Mutating a minibinder against a DinB family protein

Our target is a DinB family protein from a Saprospiraceae bacterium.

Target sequence: MEKEIRRPLQHETAAYYTLYIDQVEGSNYMRTLKSNLKSTVEFLQQLSDEEWNSRYAPEKWSIKEVVLHMVDSERIFAYRALRIARNDITPLAGFDQDAYVPHSNASDRSGASLIDEYQMVRHATLAMFQNFTDEMMTRMGTASDNPFSTLALAFIIAGHENHHISILKDRYLAKS

Starting minibinder, 75 residues: MTEEELIQKFIASAADVAELYRQEPEGSPIAQRIVANLERWLASLVRHLAAARARREAGLPPGDPDDLLGALEDR

Predicted starting complex, target first:
């Protein structure tokens, strides 16, 4: 399993996705994804029912909605990574994350149910990326008319999670 | 990083990536679509930058960078 450890090159990602990639330190995306799984589960397991249902402003998502959004997004980004790694050059659709949330049942889910799904999705993501070759990781495709390499999507999954976990800690759970 | 600095970073990145794809030797249809999408992205970012500058010049608080990410849409 001696994969090359590197960051995505400039052309391997869309401009605004660089913000998520920038949330990932270093080059070892597998280590980050594994470490994030442990830390995110530990963090979410400590939340009270009140915290799970809280919003920091009336128009913002609840923590349940944020976590389900993270899980939904990981599934979609991993799907893109799979197809691109299979050298499928079909332009892939985007998704409207704001439309997904009101059409979900996130508010009816328990925190435990959301944590369980997050773990299962992350384990599938890890198994998929673990078995891609270096060549597969460099392959390019498009989604929502944006360029992506397989490698960029691995970093985007990690960085998108880092972004949302930071918001939960700083905005939803900050004392003042 | 301020809201204006973040938007300027996005503009620079989108412009640089668009230029890389314009230079593709044969100009594939995928590359052409990427360039067109990034050019639409650039127009949107320029509008956001103008709005952020107008708020600053009016003495209003800067926008929340976290809200900028939430306003961006993956189609």
């Amino acid at each position: 399993m001696e994969k090359e450890i590197r960051r995505p090159l400039q052309h391997e990602t869309a401009a605004y996705y660089t913000l998520y990639i920038d949330q990932v330190e270093g080059s070892n995306y597998m280590r980050t994804l594994k470490s994030n799984l442990k830390s995110t589960v530990e963090f979410l397991q400590q939340l009270s029912d009140e915290e799970w249902n809280s919003r920091y402003a009336p128009e913002k998502w609840s923590i349940k909605e944020v976590v389900l959004h993270m899980v939904d997004s990981e599934r979609i980004f991993a799907y893109r990574a799979l197809r691109i790694a299979r050298n499928d050059i079909t332009p892939l659709a985007g998704f409207d994350q704001d439309a997904y949330v009101p059409h979900s049942n996130a508010s009816d889910r328990s925190g435990a149910s959301l944590i369980d799904e997050y773990q299962m999705v992350r384990h599938a993501t890890l198994a998929m990326f673990q078995n891609f070759t270096d060549e597969m990781m460099t392959r390019m495709g498009t989604a929502s008319d944006n360029p992506f390499s397989t490698l960029a999507l691995a970093f985007i999954i990690a960085g998108h999670e880092n972004h949302h976990i930071s918001i939960l800690k700083d905005r939803y759970l900050a004392k003042s | 990083m301020t809201e204006e600095e973040l938007i300027q970073k996005f503009i620079a990145s989108a412009a640089d990536v668009a230029e890389l794809y314009r230079q593709e030797p044969e100009g594939s249809p995928i590359a052409q679509r990427i360039v067109a999408n990034l050019e639409r992205w650039l127009a949107s970012l320029v509008r956001h930058l103008a709005a952020a500058r107008a708020r600053r010049e009016a003495g209003l608080p800067p926008g929340d960078p976290d809200d900028l990410l939430g306003a961006l849409e993956d189609r």

Every structure and binding verdict here is computed, and none has been checked by experiment.

We begin with p.Ser13Ile/p.Glu73Arg. The binder's Ser13 rests on target Ala15, while its Glu73 grazes target Tyr16. The predicted verdict is unfavorable, so the starting design remains the incumbent. The variant cannot be placed reliably, and we cannot tell which mutation is responsible.

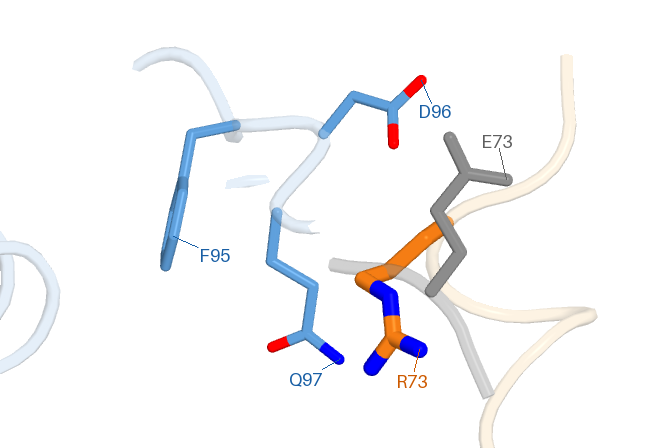
Here p.Glu73Arg is overlaid near target Phe95, Asp96 and Gln97, with old side chains gray, new ones orange and target residues blue. Here and below, any dashes link polar atoms that lie close in one sampled model; the text follows the consensus of the predictions, so the two can differ.

Round two is p.Asn37Thr/p.Arg75Lys. Asn37 hydrogen-bonds to target Asn146 and the Asp145 backbone; Arg75 brushes the target around Phe95 and Ser144. Predicted binding appears diminished. No dependable pose emerges, perhaps because threonine is too short to replace the amide's bonds.

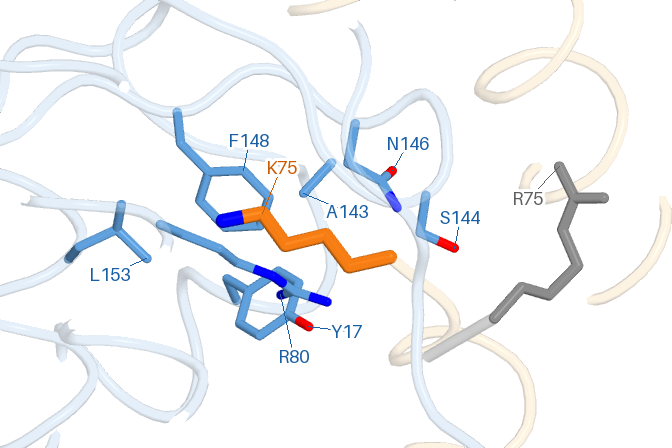
An overlay shows p.Arg75Lys near target Tyr17, Arg80 and Ser144.

Next comes p.Ser13Trp/p.Tyr21Thr/p.Trp41Val. Ser13 meets target Ala15, Trp41 meets target Tyr16, and Tyr21 lies against target Pro147 and His11, bonding to the latter's backbone. The modelled association seems to deteriorate. Placement is uncertain, and removing two interface aromatics may be the cost.

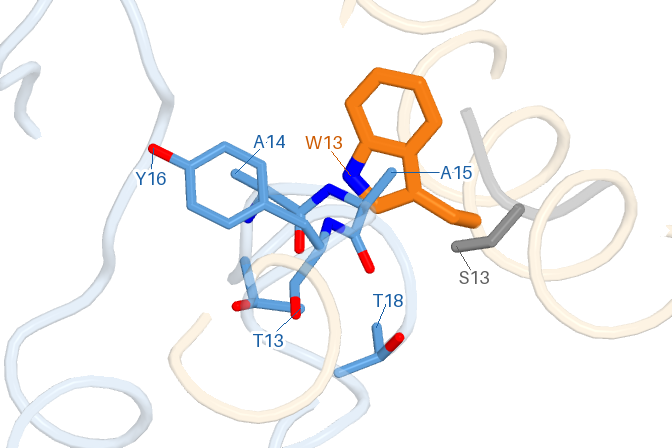
An overlay shows p.Ser13Trp beside target Ala15, Tyr16 and Thr18.

In p.Phe10Trp/p.Asp64Arg/p.Arg75Lys, we replace a contact with target Leu19, a salt bridge to target Arg171 and the lightly touching last residue, respectively. The combination is predicted to be unfavorable for binding. There is no trustworthy pose, though an arginine facing Arg171 could turn attraction into repulsion.

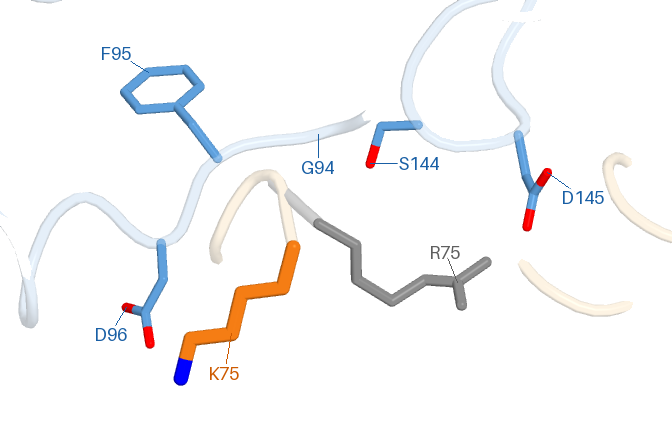
We see p.Arg75Lys with target Gly94, Phe95 and Ser144.

Round five brings p.Ser13Val/p.Asn37Lys/p.Arg40Asn. Ser13 sits on target Ala15, Asn37 bonds to target Asp145 and Asn146, and Arg40 skims that aspartate. The computed outcome is a loss. The pose is unresolved; lysine cannot accept hydrogen bonds as asparagine can, which may contribute.

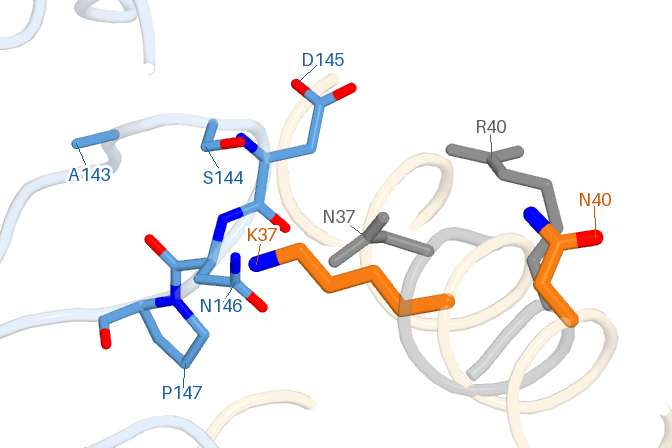
An overlay shows p.Asn37Lys/p.Arg40Asn along target Ala143 to Pro147.

Now take p.Leu20Tyr/p.Leu38Gln/p.Arg75Thr. Leu20 leans on target Gln10 and His11, while Leu38 only grazes target Ala15, and Arg75 the region of Phe95. With these installed, we expect a far superior binder, and it becomes the incumbent. Tyr20 both packs against and hydrogen-bonds to target His11, Gln38 bonds to target Asn146, and Thr75 brushes target Ser144. The binder's Leu69 also gains a hold on target Tyr16. Giving polar target residues polar partners probably helps, although the credit is shared.

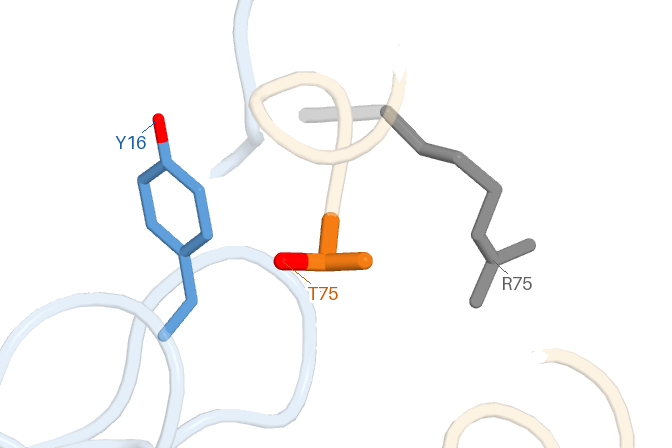
We see p.Arg75Thr near target Tyr16, with the earlier binder superimposed.

Round seven is p.Tyr21Gln/p.Asp64Met/p.Glu73Met. Tyr21 covers target His11 and Pro147, Asp64 pairs with target Arg171, and Glu73 now rests on target Tyr16 and bonds to Gln97. The predicted verdict is strongly unfavorable. No reliable pose remains, plausibly because a ring and two carboxylates disappear together.

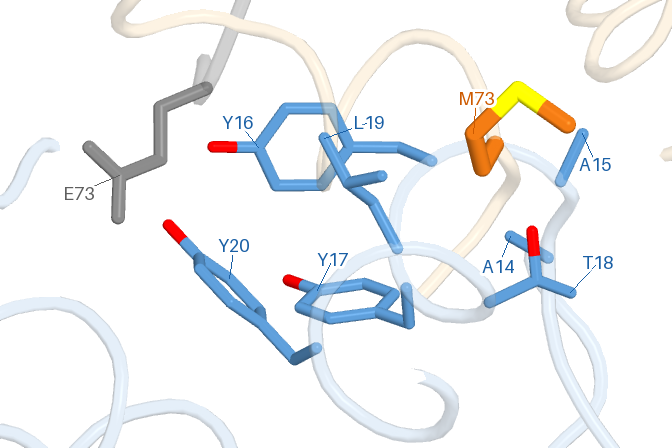
An overlay shows p.Glu73Met near target Tyr16, Tyr17 and Leu19.

Consider p.Val17Thr/p.Gly70Arg/p.Asp74Pro. Val17 lies loosely near target Gln10 and Ala15, Gly70 grazes target Asp98, and Asp74 has no stable partner in the incumbent. Modelled binding appears enhanced, and we keep all three. Thr17 and Arg70 touch only lightly, but Pro74 settles against target Tyr16 and Tyr17, with a backbone bond to Gln97. The binder's Thr75 now bonds to target Ser144. Proline suits aromatic faces and may steady the tail.

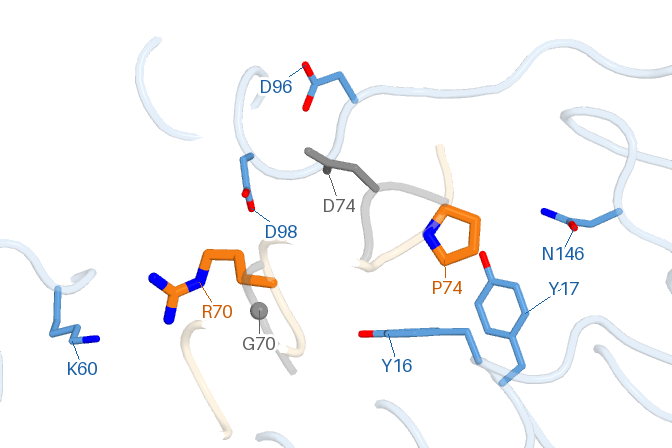
We see p.Gly70Arg/p.Asp74Pro with target Tyr16, Tyr17 and Asp98.

Then comes p.Lys9Glu/p.Asp16Asn. Lys9 forms a salt bridge with target Asp22, and Asp16 just reaches target Gln10. The predicted association seems to hold, and the incumbent stays. Glu9 loses the bridge while Asn16 remains marginal, suggesting that this ion pair contributes little.

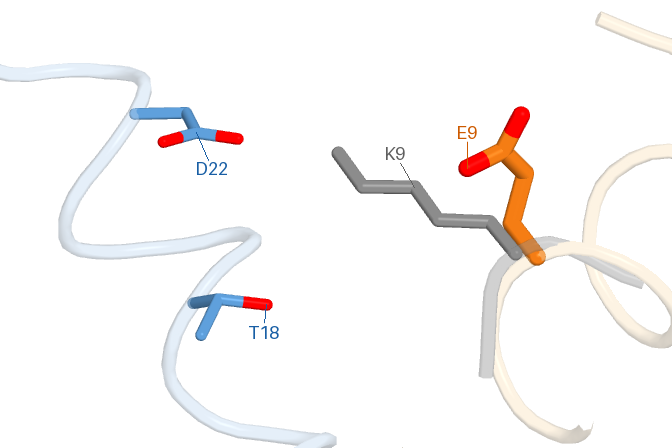
We see p.Lys9Glu beside target Thr18 and Asp22.

Round ten is p.Arg33His/p.Asp64Leu. Arg33 forms a salt bridge with target Asp145, and Asp64 with target Lys60 and Arg171. The pair is predicted to be highly unfavorable for binding. The variant has no dependable placement, perhaps because neither leucine nor a mostly neutral histidine can sustain those charge pairs.

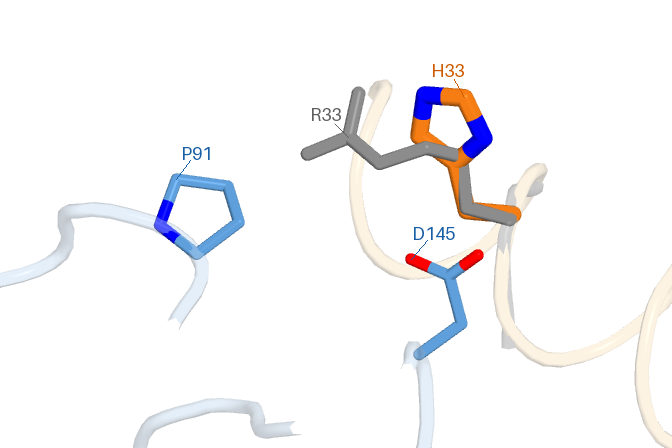
An overlay shows p.Arg33His near target Pro91 and Asp145.

We turn to p.Ser13Val/p.Ile34Val/p.Leu69Thr. Ser13 touches target Ala15, Ile34 spans target Thr142 and Pro147, and Leu69 covers target Tyr16 and Leu19. The computed outcome is a large loss. Val13 adds contact with target Gln10, but Val34 loses Thr142, and Thr69 stops packing on Tyr16 despite keeping its backbone bond there. The shorter side chains at 34 and 69 probably leave gaps.

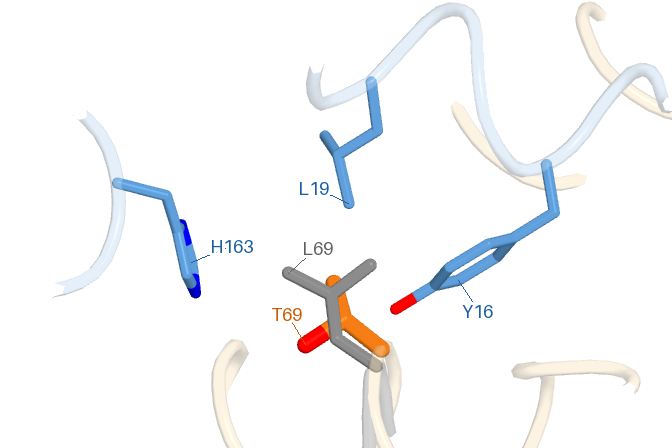
We see p.Leu69Thr with target Tyr16, Leu19 and His163.

Round twelve gives us p.Asp64Gln/p.Leu69Ser/p.Glu73Asn. Asp64 holds target Lys60 and Arg171, Leu69 target Tyr16 and Leu19, and Glu73 target Tyr16 and Gln97. With these installed, we expect a much inferior binder. Gln64 finds no lasting partner, while Ser69 and Asn73 retain only packing on Tyr16. The binder's Arg33 also loses target Asp145. Charge and reach both seem to matter along this stretch.

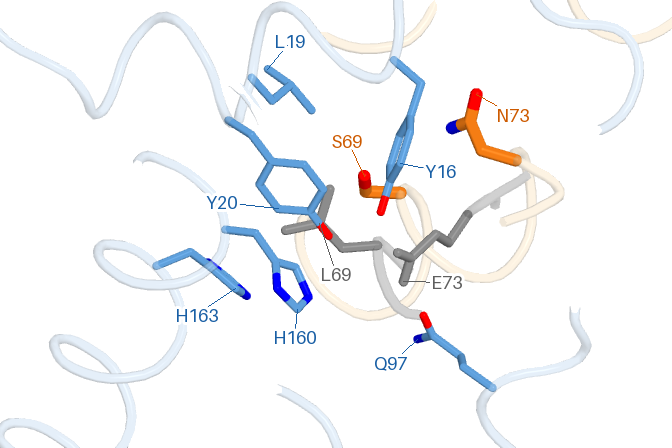
We see p.Leu69Ser/p.Glu73Asn among target Tyr16, Leu19 and Gln97.

Next is p.Tyr20Leu/p.Arg33Gln. Tyr20 hydrogen-bonds to target His11, and Arg33 pairs with target Asp145. The predicted verdict is sharply unfavorable. Leu20 still touches His11 but has no hydroxyl to bond with, and uncharged Gln33 hardly reaches Asp145. The binder's Thr75 also loses its bonds to target Arg80 and Ser144. Any of these losses could be responsible.

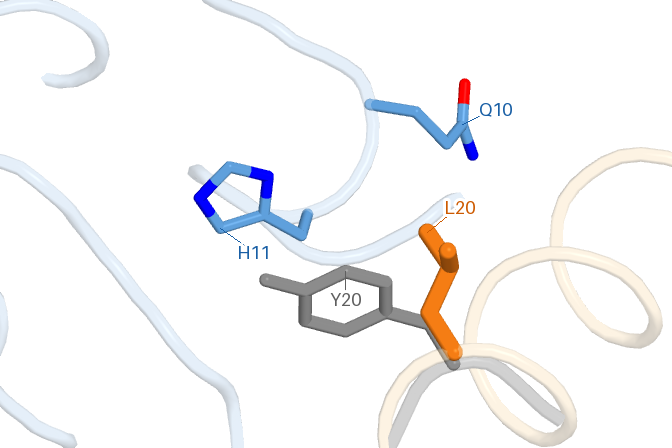
We see p.Tyr20Leu beside target Gln10 and His11.

Now consider p.Ser13Ile/p.Trp41Tyr. Ser13 contacts target Ala15, and Trp41 lies over target Ala15 and Tyr16. Modelled binding appears greatly enhanced, giving us a new incumbent. Ile13 spreads across target Gln10, Ala15 and Thr18, while Tyr41 touches only lightly. The binder's Asn37, Asp64 and Asp66 gain target partners in Ser144, Tyr56 and Lys60, respectively, though Asp66 releases Arg171 and Thr75 loses its bonds to Arg80 and Ser144. Isoleucine may fill space that serine leaves empty, but it also appeared in round one, so context evidently matters.

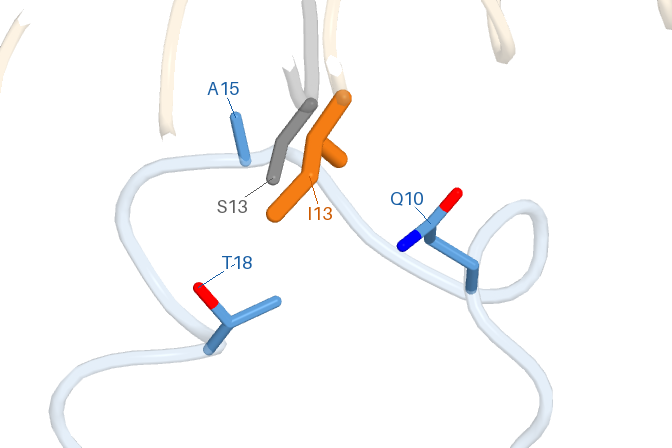
We see p.Ser13Ile with target Gln10, Ala15 and Thr18.

Round fifteen is p.Ile30Gln/p.Arg70Leu/p.Leu72Trp. Ile30 skims target Ile89 and Thr142, Arg70 now lies against target Trp61, and Leu72 against target Tyr16. The predicted association seems to deteriorate badly. Gln30 packs against Thr142 and Trp72 keeps Tyr16, but Leu70 leaves Trp61, and the binder's Asp64 loses target Tyr56 and Lys60. Arginine's long, charged side chain may suit the tryptophan ring better.

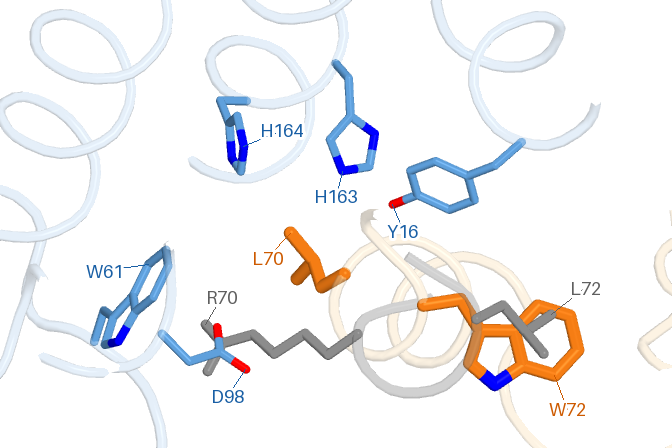
We see p.Arg70Leu/p.Leu72Trp near target Tyr16, Trp61 and Asp98.

Then we have p.Phe10Met/p.Ile13Thr/p.Thr17Asp. Phe10 rests on target Ala15 and Tyr16, Ile13 reaches from target Gln10 to Thr18, and Thr17 lightly touches around target Gln10. The set is predicted to be very unfavorable for binding. Asp17 gains hydrogen bonds to Gln10 and the Ala15 backbone, but Met10 shifts to target Leu19, Thr13 loses Thr18, and the binder's Tyr20 loses its bond to target His11. The new bonds apparently cannot offset these losses and the likely cost of partly burying a charge.

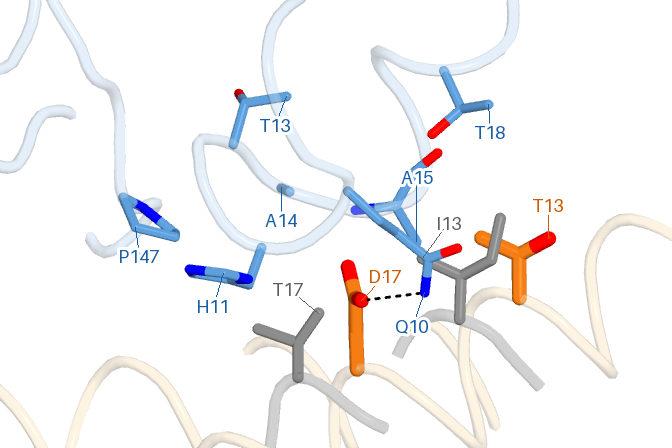
We see p.Ile13Thr/p.Thr17Asp near target Gln10, Ala15 and Thr18.

The best design is therefore the incumbent from round fourteen, carrying the mutations of rounds six, eight and fourteen. It has a confidently modelled interface and is predicted to bind far better than the start.

Final sequence: MTEEELIQKFIAIAADTAEYYRQEPEGSPIAQRIVANQERYLASLVRHLAAARARREAGLPPGDPDDLLRALEPT

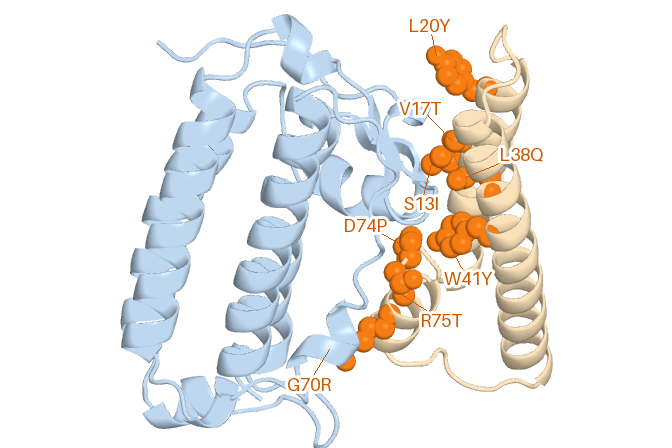
The whole complex shows the target in pale blue and the binder in pale orange, with mutated side chains as orange spheres.

So what does this target want? Mutations always came in groups, so these preferences are inferences. On the binder's first helix, the predictions favor Phe10 and Ile13 around target Ala15, and tyrosines at 20 and 21 that both cover and hydrogen-bond to target His11. On the second helix, they favor Arg33 against target Asp145, Ile34 across target Thr142 and Pro147, and amides at 37 and 38 for target Asn146.

Toward the binder's tail, they favor Asp64 facing target Lys60 and Arg171, supported by Asp66 and Asp67, and Arg70 on target Trp61. Leu69, Leu72, Glu73 and Pro74 gather around target Tyr16, with Glu73 also bonding to target Gln97. The predictions argue against removing the charge at binder position 33 or 64, shortening 34, 69 or 73, replacing Asn37, or giving up the rings at 10, 20 and 21. The bridge from the binder's Lys9, by contrast, appears dispensable.